How does a nanobody grip a surface that mixes greasy side chains with negative charge? This site on a DUF4242 domain-containing protein from Actinomadura spans loops and helices, with phenylalanines, leucines and prolines lying close to aspartates. A binder has to cover the nonpolar parts without stranding polar groups that would otherwise be surrounded by water. All the complexes here are computed, and effects on binding are inferred from those models rather than measured.

Target: MPRYLVQRNFADGLFIPVDADGAKACLDVVEENAKHGVTWVHSYVSPDKSVSYCIYDGPSPAAIREAAQAANLPADQITEVSVLDPYFYH

Starting nanobody: EVQLVESGGGQVETGGSLRLSCQASGSKFSLILMAWFRQRPGKEREFVATIYWASGPTTYGSSVKGRFTISRDNAKSTVYLQMNSLKPEDTAVYYCYARGLGSGSWGQGTQVTVSS

Folding the sequences together gives this model.
Amino acid sequence: MPRYLVQRNFADGLFIPVDADGAKACLDVVEENAKHGVTWVHSYVSPDKSVSYCIYDGPSPAAIREAAQAANLPADQITEVSVLDPYFYH
Amino acid sequence: EVQLVESGGGQVETGGSLRLSCQASGSKFSLILMAWFRQRPGKEREFVATIYWASGPTTYGSSVKGRFTISRDNAKSTVYLQMNSLKPEDTAVYYCYARGLGSGSWGQGTQVTVSS
């Protein structure tokens, strides 16, 4: 499965409260992504919440864009990437 | 995208009541909260009330606390503002706001006019 780095820019800022509402919203995104063959691995978020860098496994950039559109999330830049992990060098 | 349509505005006498409605449609993917704001003549847009969509907690602006009540009907994707004991100072355009994970959306507004 190809891996992608998805940059998302948020003019209004990313809003995920640490409570039941935030949790439900994240789970709904995971469920929507699954309809497109897209799996969320993890994300990095800037301190001011204006940018996220999300790591996804998925079949294509088009699937990533379709999943993002369905979830009302931006997908400003999508780059196919490979994992480089120090553990691989043992 | 989420589309918001407000209704229920109009003219009412001081001391009267109105109930505003705001229906969310379109891409209604997982709202975090919905809110009411208002813009009084010659003033900036100000906060009125918020309700967390899934869990239900509410917060009110100080000028409306005790007189206004926000509520929701998740099945209808609708939020309400019950406005009681209305004053001329409550005359404003009332805006619905919906906040999701990545963005917020505004309605077009509905006019409320409270006559003396």

Numbering runs sequentially along each chain, without an antibody scheme. The nanobody's CDR1 lies against target F15, P17 and a neighboring helix, CDR2 meets target D21, and CDR3 follows the target loop from D12 to I16. Every substitution is in the binder, and each variant is made from and compared with the current lead, initially this starting design.

## Variant 1: R99E

The R99E variant's predicted affinity is far lower than that of the starting design. Binder R99, in CDR3, donates hydrogen bonds to the backbone of target D12 and G13 and rests against D12 and F15. Glutamate cannot act as that donor and brings negative charge toward an aspartate, which may explain why the variant finds no reliable placement.

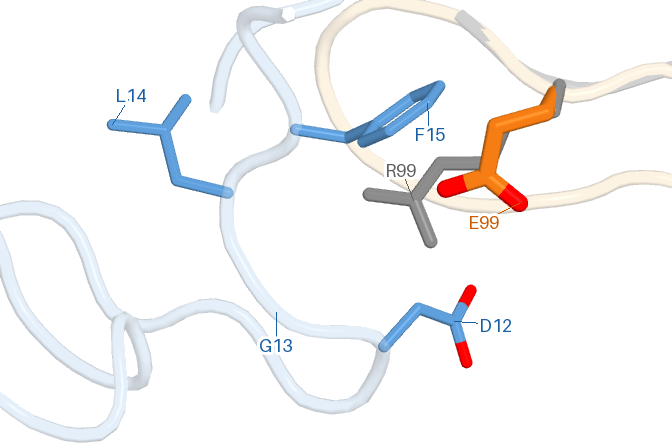
R99E laid onto the earlier pose near target D12, G13 and F15, with the old side chain gray, the new one orange and target residues blue. These views use one predicted model apiece and draw its polar contacts as dashes; the text counts only contacts that most of the models share.

## Variant 2: F29K/I32F

F29K/I32F is dropped, with much weaker binding predicted. In CDR1, F29 lies across target D28, V29, E32 and A71, while I32 meets target F15 and P17. The variant's position is too uncertain to read new contacts. Losing one aromatic ring or making room for another could each be responsible.

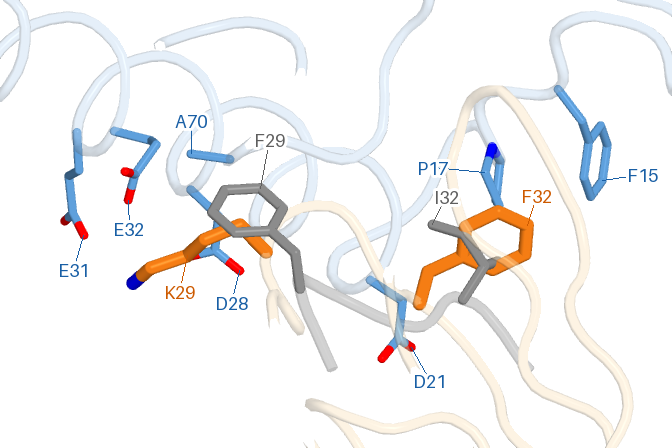
F29K/I32F with target F15, P17, D28 and E32.

## Variant 3: A54F/G102V

When A54F/G102V is modeled, the complex is stabilized. In CDR2, F54 keeps alanine's backbone hydrogen bond to target D21 and adds a ring against A20, D21 and K24. In CDR3, V102 settles against target F10, L73 and P74, a nonpolar patch that glycine hardly reaches.

Binder W53 also gains a backbone hydrogen bond to target D21, while binder S30 leaves target A25. Either substitution could help by burying more surface, and both enter the current lead.

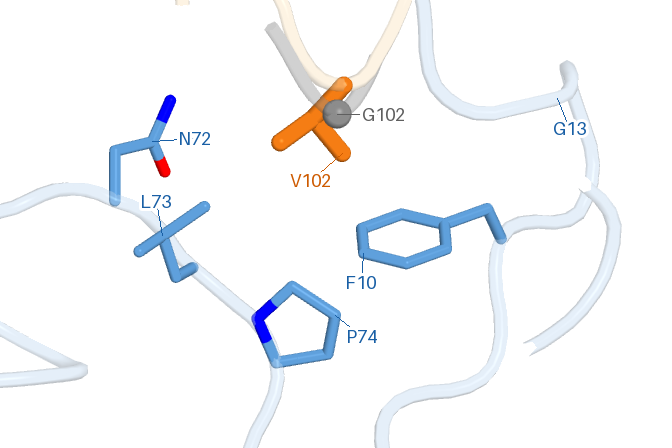
G102V with target F10, L73 and P74.

## Variant 4: L33G/L101N

The L33G/L101N variant is predicted to lose a great deal of affinity. Binder L33 touches target F15, and binder L101 pairs its backbone with F15 while its side chain meets I16 and A25. No dependable complex emerges, plausibly because one nonpolar side chain disappears and the other turns polar.

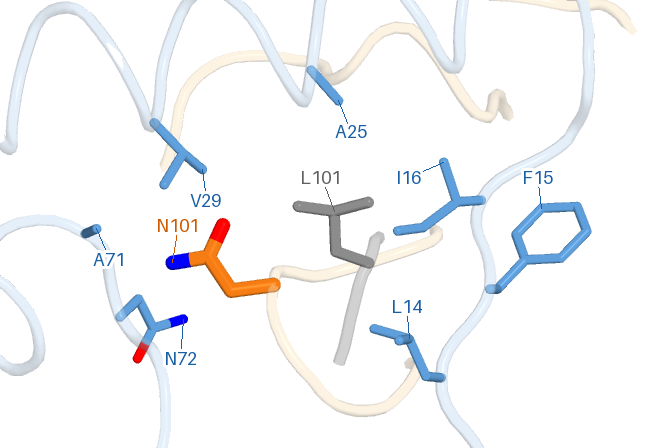
L101N laid onto the earlier pose near target F15, I16 and A25.

## Variant 5: L33G

L33G alone is predicted to be unfavorable for binding. Glycine has no side chain to replace leucine's contact with target F15, and binder L101 shifts from target A25 to L14. The penalty is smaller than for the previous pair, suggesting that L101N adds harm of its own there.

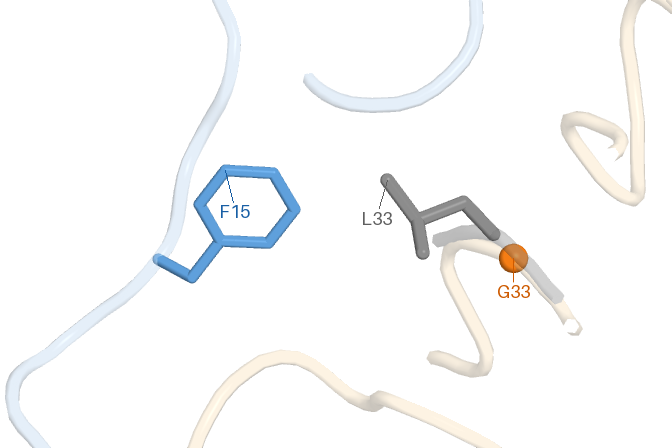
L33G beside target F15.

## Variant 6: L33V/V102Y

L33V/V102Y is expected to be a far weaker binder than the current lead. The shorter V33 loses touch with target F15. Y102 keeps target F10 and L73 but trades P74 for N72, and binder W53 loses its hydrogen bond to target D21. Too little reach at one position and too much bulk at the other may both contribute.

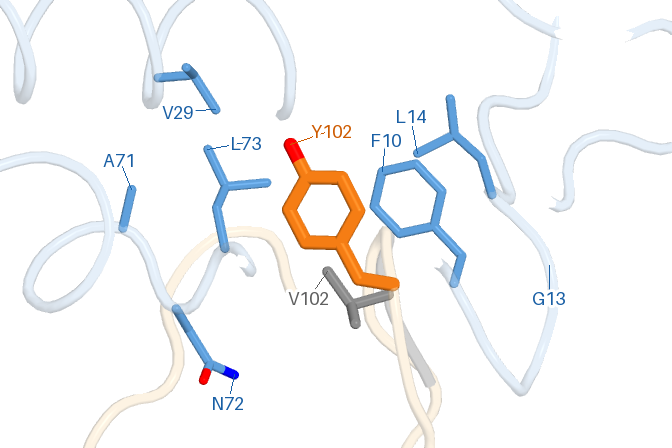
V102Y with target F10, N72 and L73.

## Variant 7: L101M

In the models, the L101M variant's affinity is higher than the current lead's. Methionine preserves the backbone pairing with target F15 and the contact with I16, and meets L14 and L73 where leucine meets A25. Its flexible, unbranched chain probably fits this nonpolar hollow better. The current lead now carries A54F/L101M/G102V.

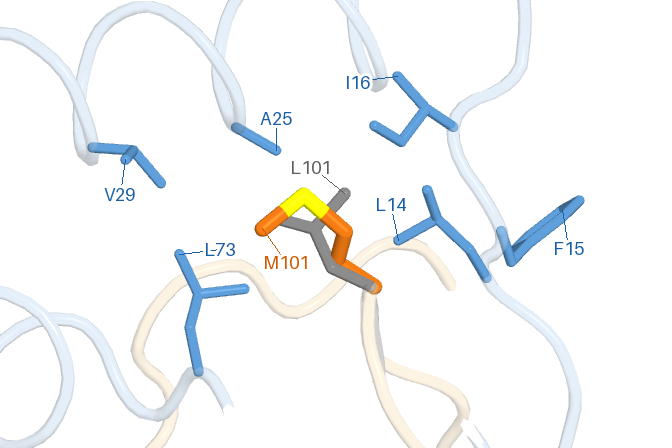
L101M with target L14, F15, I16 and L73.

## Variant 8: I32F

I32F is set aside, as it is predicted to bind much worse. Binder I32 now sits against target F15, P17 and D21, and with phenylalanine there the nanobody cannot be placed convincingly. The ring is probably too large for the space. This substitution could account for the F29K/I32F result by itself, leaving the effect of F29K unknown.

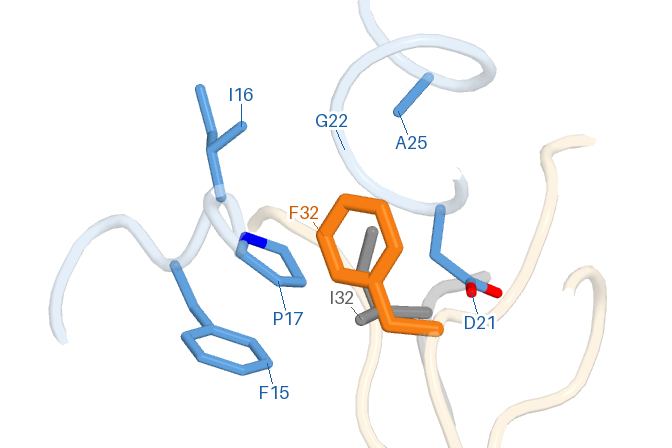
I32F with target F15, P17 and D21.

## Variant 9: R99Y/V102H

Modeling R99Y/V102H strongly destabilizes the complex. The pair removes arginine's hydrogen bonding to the backbone of target D12 and G13, and puts a polar ring where valine meets target F10, L73 and P74. Either could be costly, and the binding arrangement is too uncertain to say more.

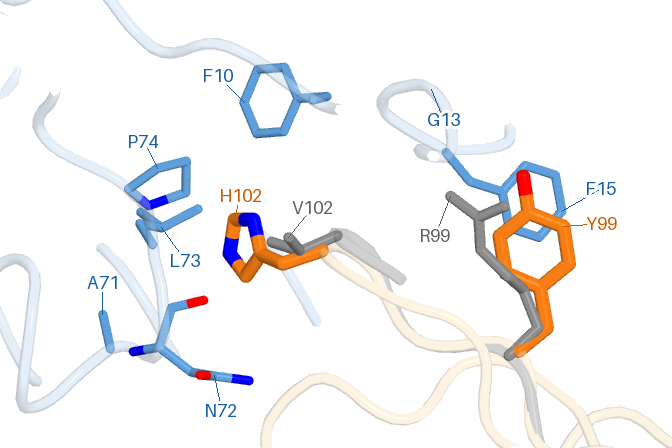
R99Y/V102H laid onto the earlier pose near target F10, G13, F15, L73 and P74.

## Variant 10: R99E

Made on the current lead, R99E again loses much of its predicted affinity. This time the contacts can be read: E99 still touches target F15, but the hydrogen bonds to D12 and G13 are gone. Binder L33 also loses target F15, and binder V102 loses target L73. Arginine therefore seems to help seat its neighbors too.

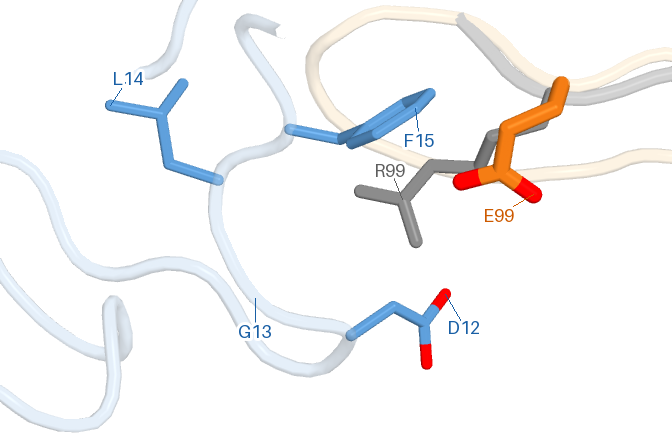
R99E with target D12, G13 and F15.

## Variant 11: F54A

The reversion F54A is computed to be unfavorable for binding. Alanine retains the backbone hydrogen bond to target D21 but gives up the side-chain contact with A20, D21 and K24. This isolates a benefit from the F54 ring, most likely through covering the helix surface.

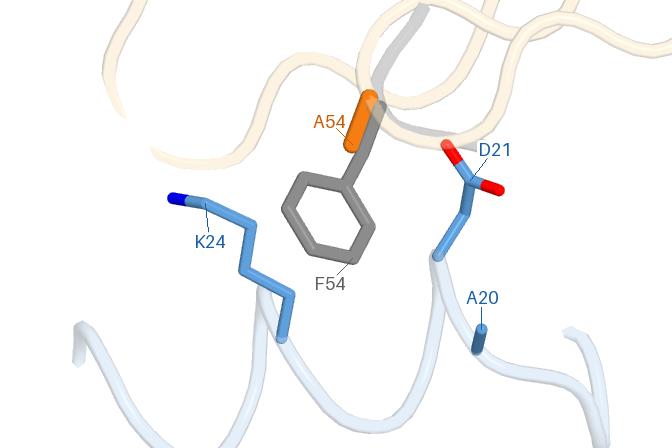
F54A with target A20, D21 and K24.

## Variant 12: S55I/V102L

S55I/V102L is predicted to be a much weaker binder than the current lead. Binder S55 hydrogen-bonds to target D21 through both backbone and hydroxyl, and isoleucine lacks that hydroxyl. Leucine may also overfill valine's place against target F10, L73 and P74. With no trustworthy model of the complex, both explanations remain open.

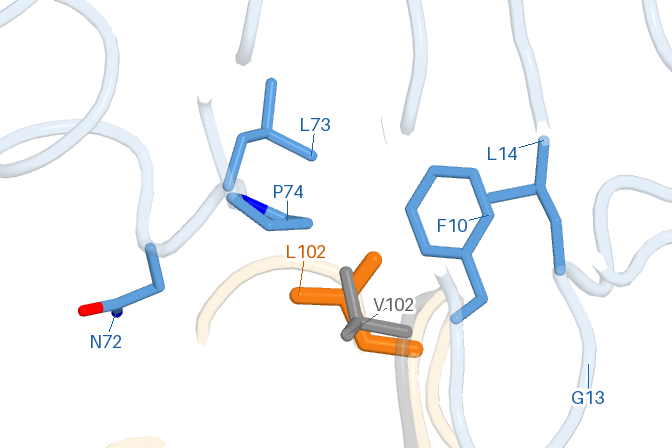
V102L with target F10, L73 and P74.

## Variant 13: F29Q/F54K

The F29Q/F54K variant's computed affinity is lower than the current lead's. Binder Q29 abandons phenylalanine's patch on target D28, V29, E32 and A71 and only grazes N72. K54 keeps the contacts with target A20, D21 and K24, though it forms no salt bridge. Binder S30 gains a hydrogen bond to target D28, apparently too little compensation. The vacated patch is the more visible loss, but either substitution may contribute.

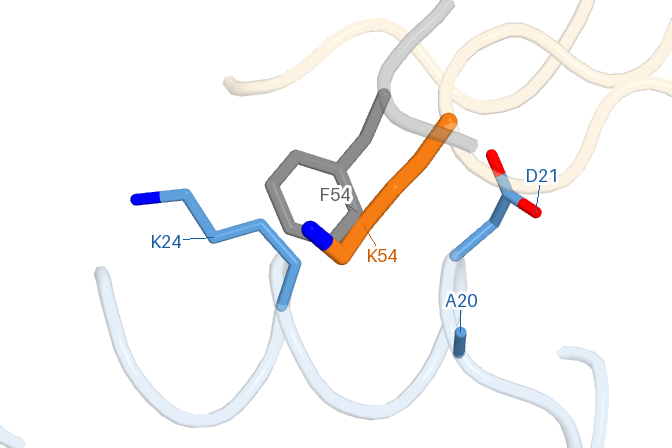
F54K with target A20, D21 and K24.

## Variant 14: P57R/S103R

P57R/S103R is a keeper, with better binding predicted. In CDR2, proline makes no lasting contact with the target, whereas R57 forms a salt bridge with target D19. In CDR3, R103 only brushes target D12, as serine does. The salt bridge is the likelier explanation, although added positive charge at either position could suit this acidic surface. Both join the current lead.

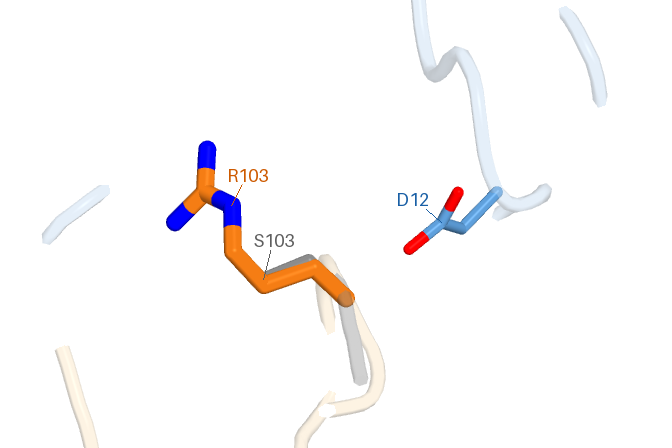
S103R beside target D12.

## Variant 15: F54Q/R57K

When F54Q/R57K is modeled, the complex becomes less stable. K57 maintains the salt bridge to target D19. Q54 keeps its backbone hydrogen bond and touches target D21 and K24, but loses A20. Reduced nonpolar coverage would agree with F54A, though lysine may also be a poorer partner than arginine for D19.

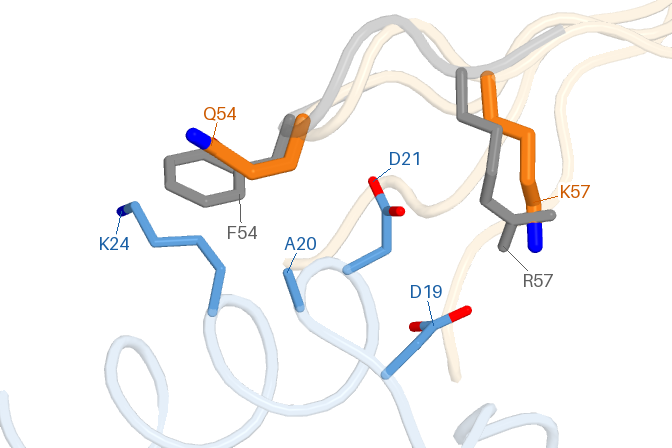
F54Q/R57K with target D19, A20, D21 and K24.

## Variant 16: W53L

The W53L variant roughly keeps its predicted affinity. Tryptophan and leucine both make only glancing contact with target D21, so the large ring seems to add little at the interface. Binder I32 shifts from target D21 to A25 at no evident cost. The current lead retains W53.

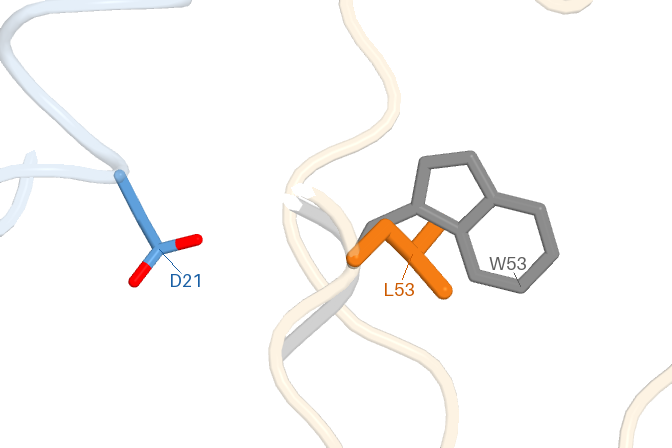
W53L beside target D21.

## Variant 17: S55V/R103L

S55V/R103L is predicted to be unfavorable for binding. V55 keeps the backbone hydrogen bond to target D21 but sets a nonpolar group against the aspartate in place of serine's hydroxyl. L103 remains marginal to target D12 and removes a positive charge. Both changes plausibly suit the acidic surface less well, even though binder W53 regains a backbone hydrogen bond to target D21.

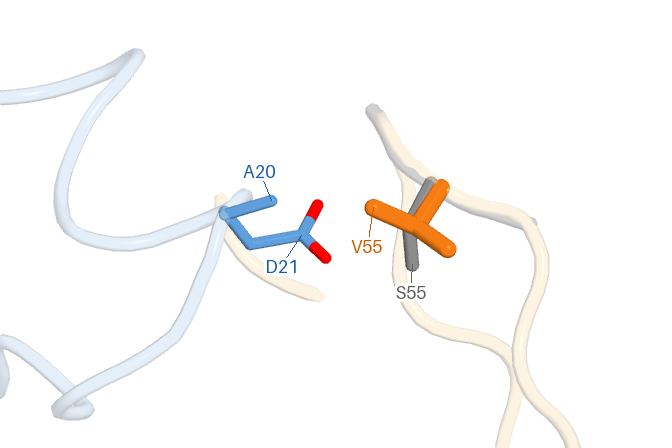
S55V with target A20 and D21.

## Variant 18: I32V/G104Q

I32V/G104Q is expected to bind about as well as the current lead. Binder V32 still meets target F15 and P17 but loses D21. Q104 preserves the backbone hydrogen bond to target D12 and adds side-chain contact there, while binder V102 slips off target L73. Small gains and losses may cancel, and neither substitution is carried forward.

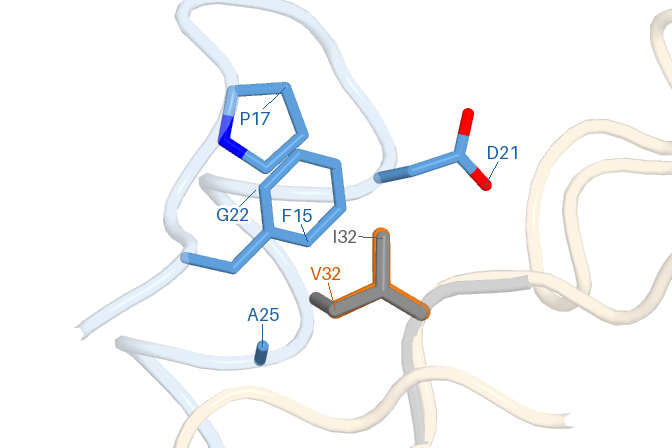
I32V with target F15, P17 and D21.

## What this target wants

The best design overall is variant 14, carrying A54F/P57R/L101M/G102V/S103R. Its interface is modeled with confidence, and its predicted binding is far better than that of the starting nanobody.

Final nanobody: EVQLVESGGGQVETGGSLRLSCQASGSKFSLILMAWFRQRPGKEREFVATIYWFSGRTTYGSSVKGRFTISRDNAKSTVYLQMNSLKPEDTAVYYCYARGMVRGSWGQGTQVTVSS

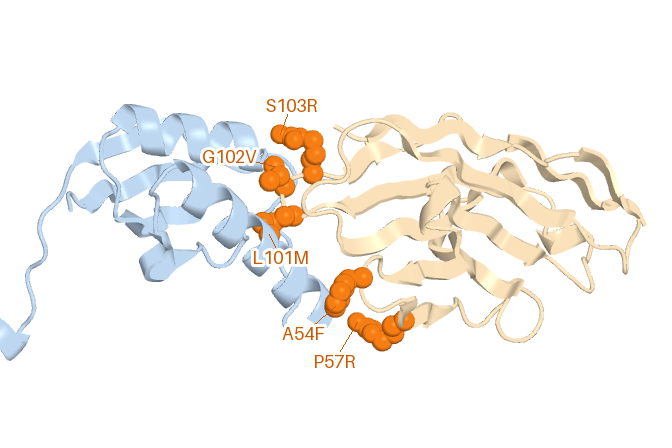
The final complex, with the target pale blue, the binder pale orange and side chains that differ from the start shown as orange spheres.

The predictions favor a CDR3 anchored to the target's backbone, with arginine at binder position 99 bonding to D12 and G13, and methionine at 101 pairing with F15. In the final model, that methionine's side chain lies against target I16, A25 and V29. Valine suits 102, beside target F10, L73 and P74. Every larger replacement there is predicted to bind much worse, though each comes with another substitution.

In CDR1, the models favor medium-sized aliphatic residues around target F15: leucine at 33, and isoleucine or perhaps valine at 32. Phenylalanine at 29 covers the neighboring helix, although it is never changed alone. In CDR2, they favor phenylalanine at 54 over target A20 and K24, serine's hydroxyl at 55 for D21, and arginine at 57 for D19. The evidence for those last two also comes from paired substitutions. Position 53 tolerates leucine.

The clearest things to avoid, according to the predictions, are glutamate at 99, phenylalanine at 32, and stripping the side chain from 33 or 54. The favored binder fits nonpolar side chains closely to the greasy patches and offers hydrogen-bond donors and positive charge to the aspartates beside them.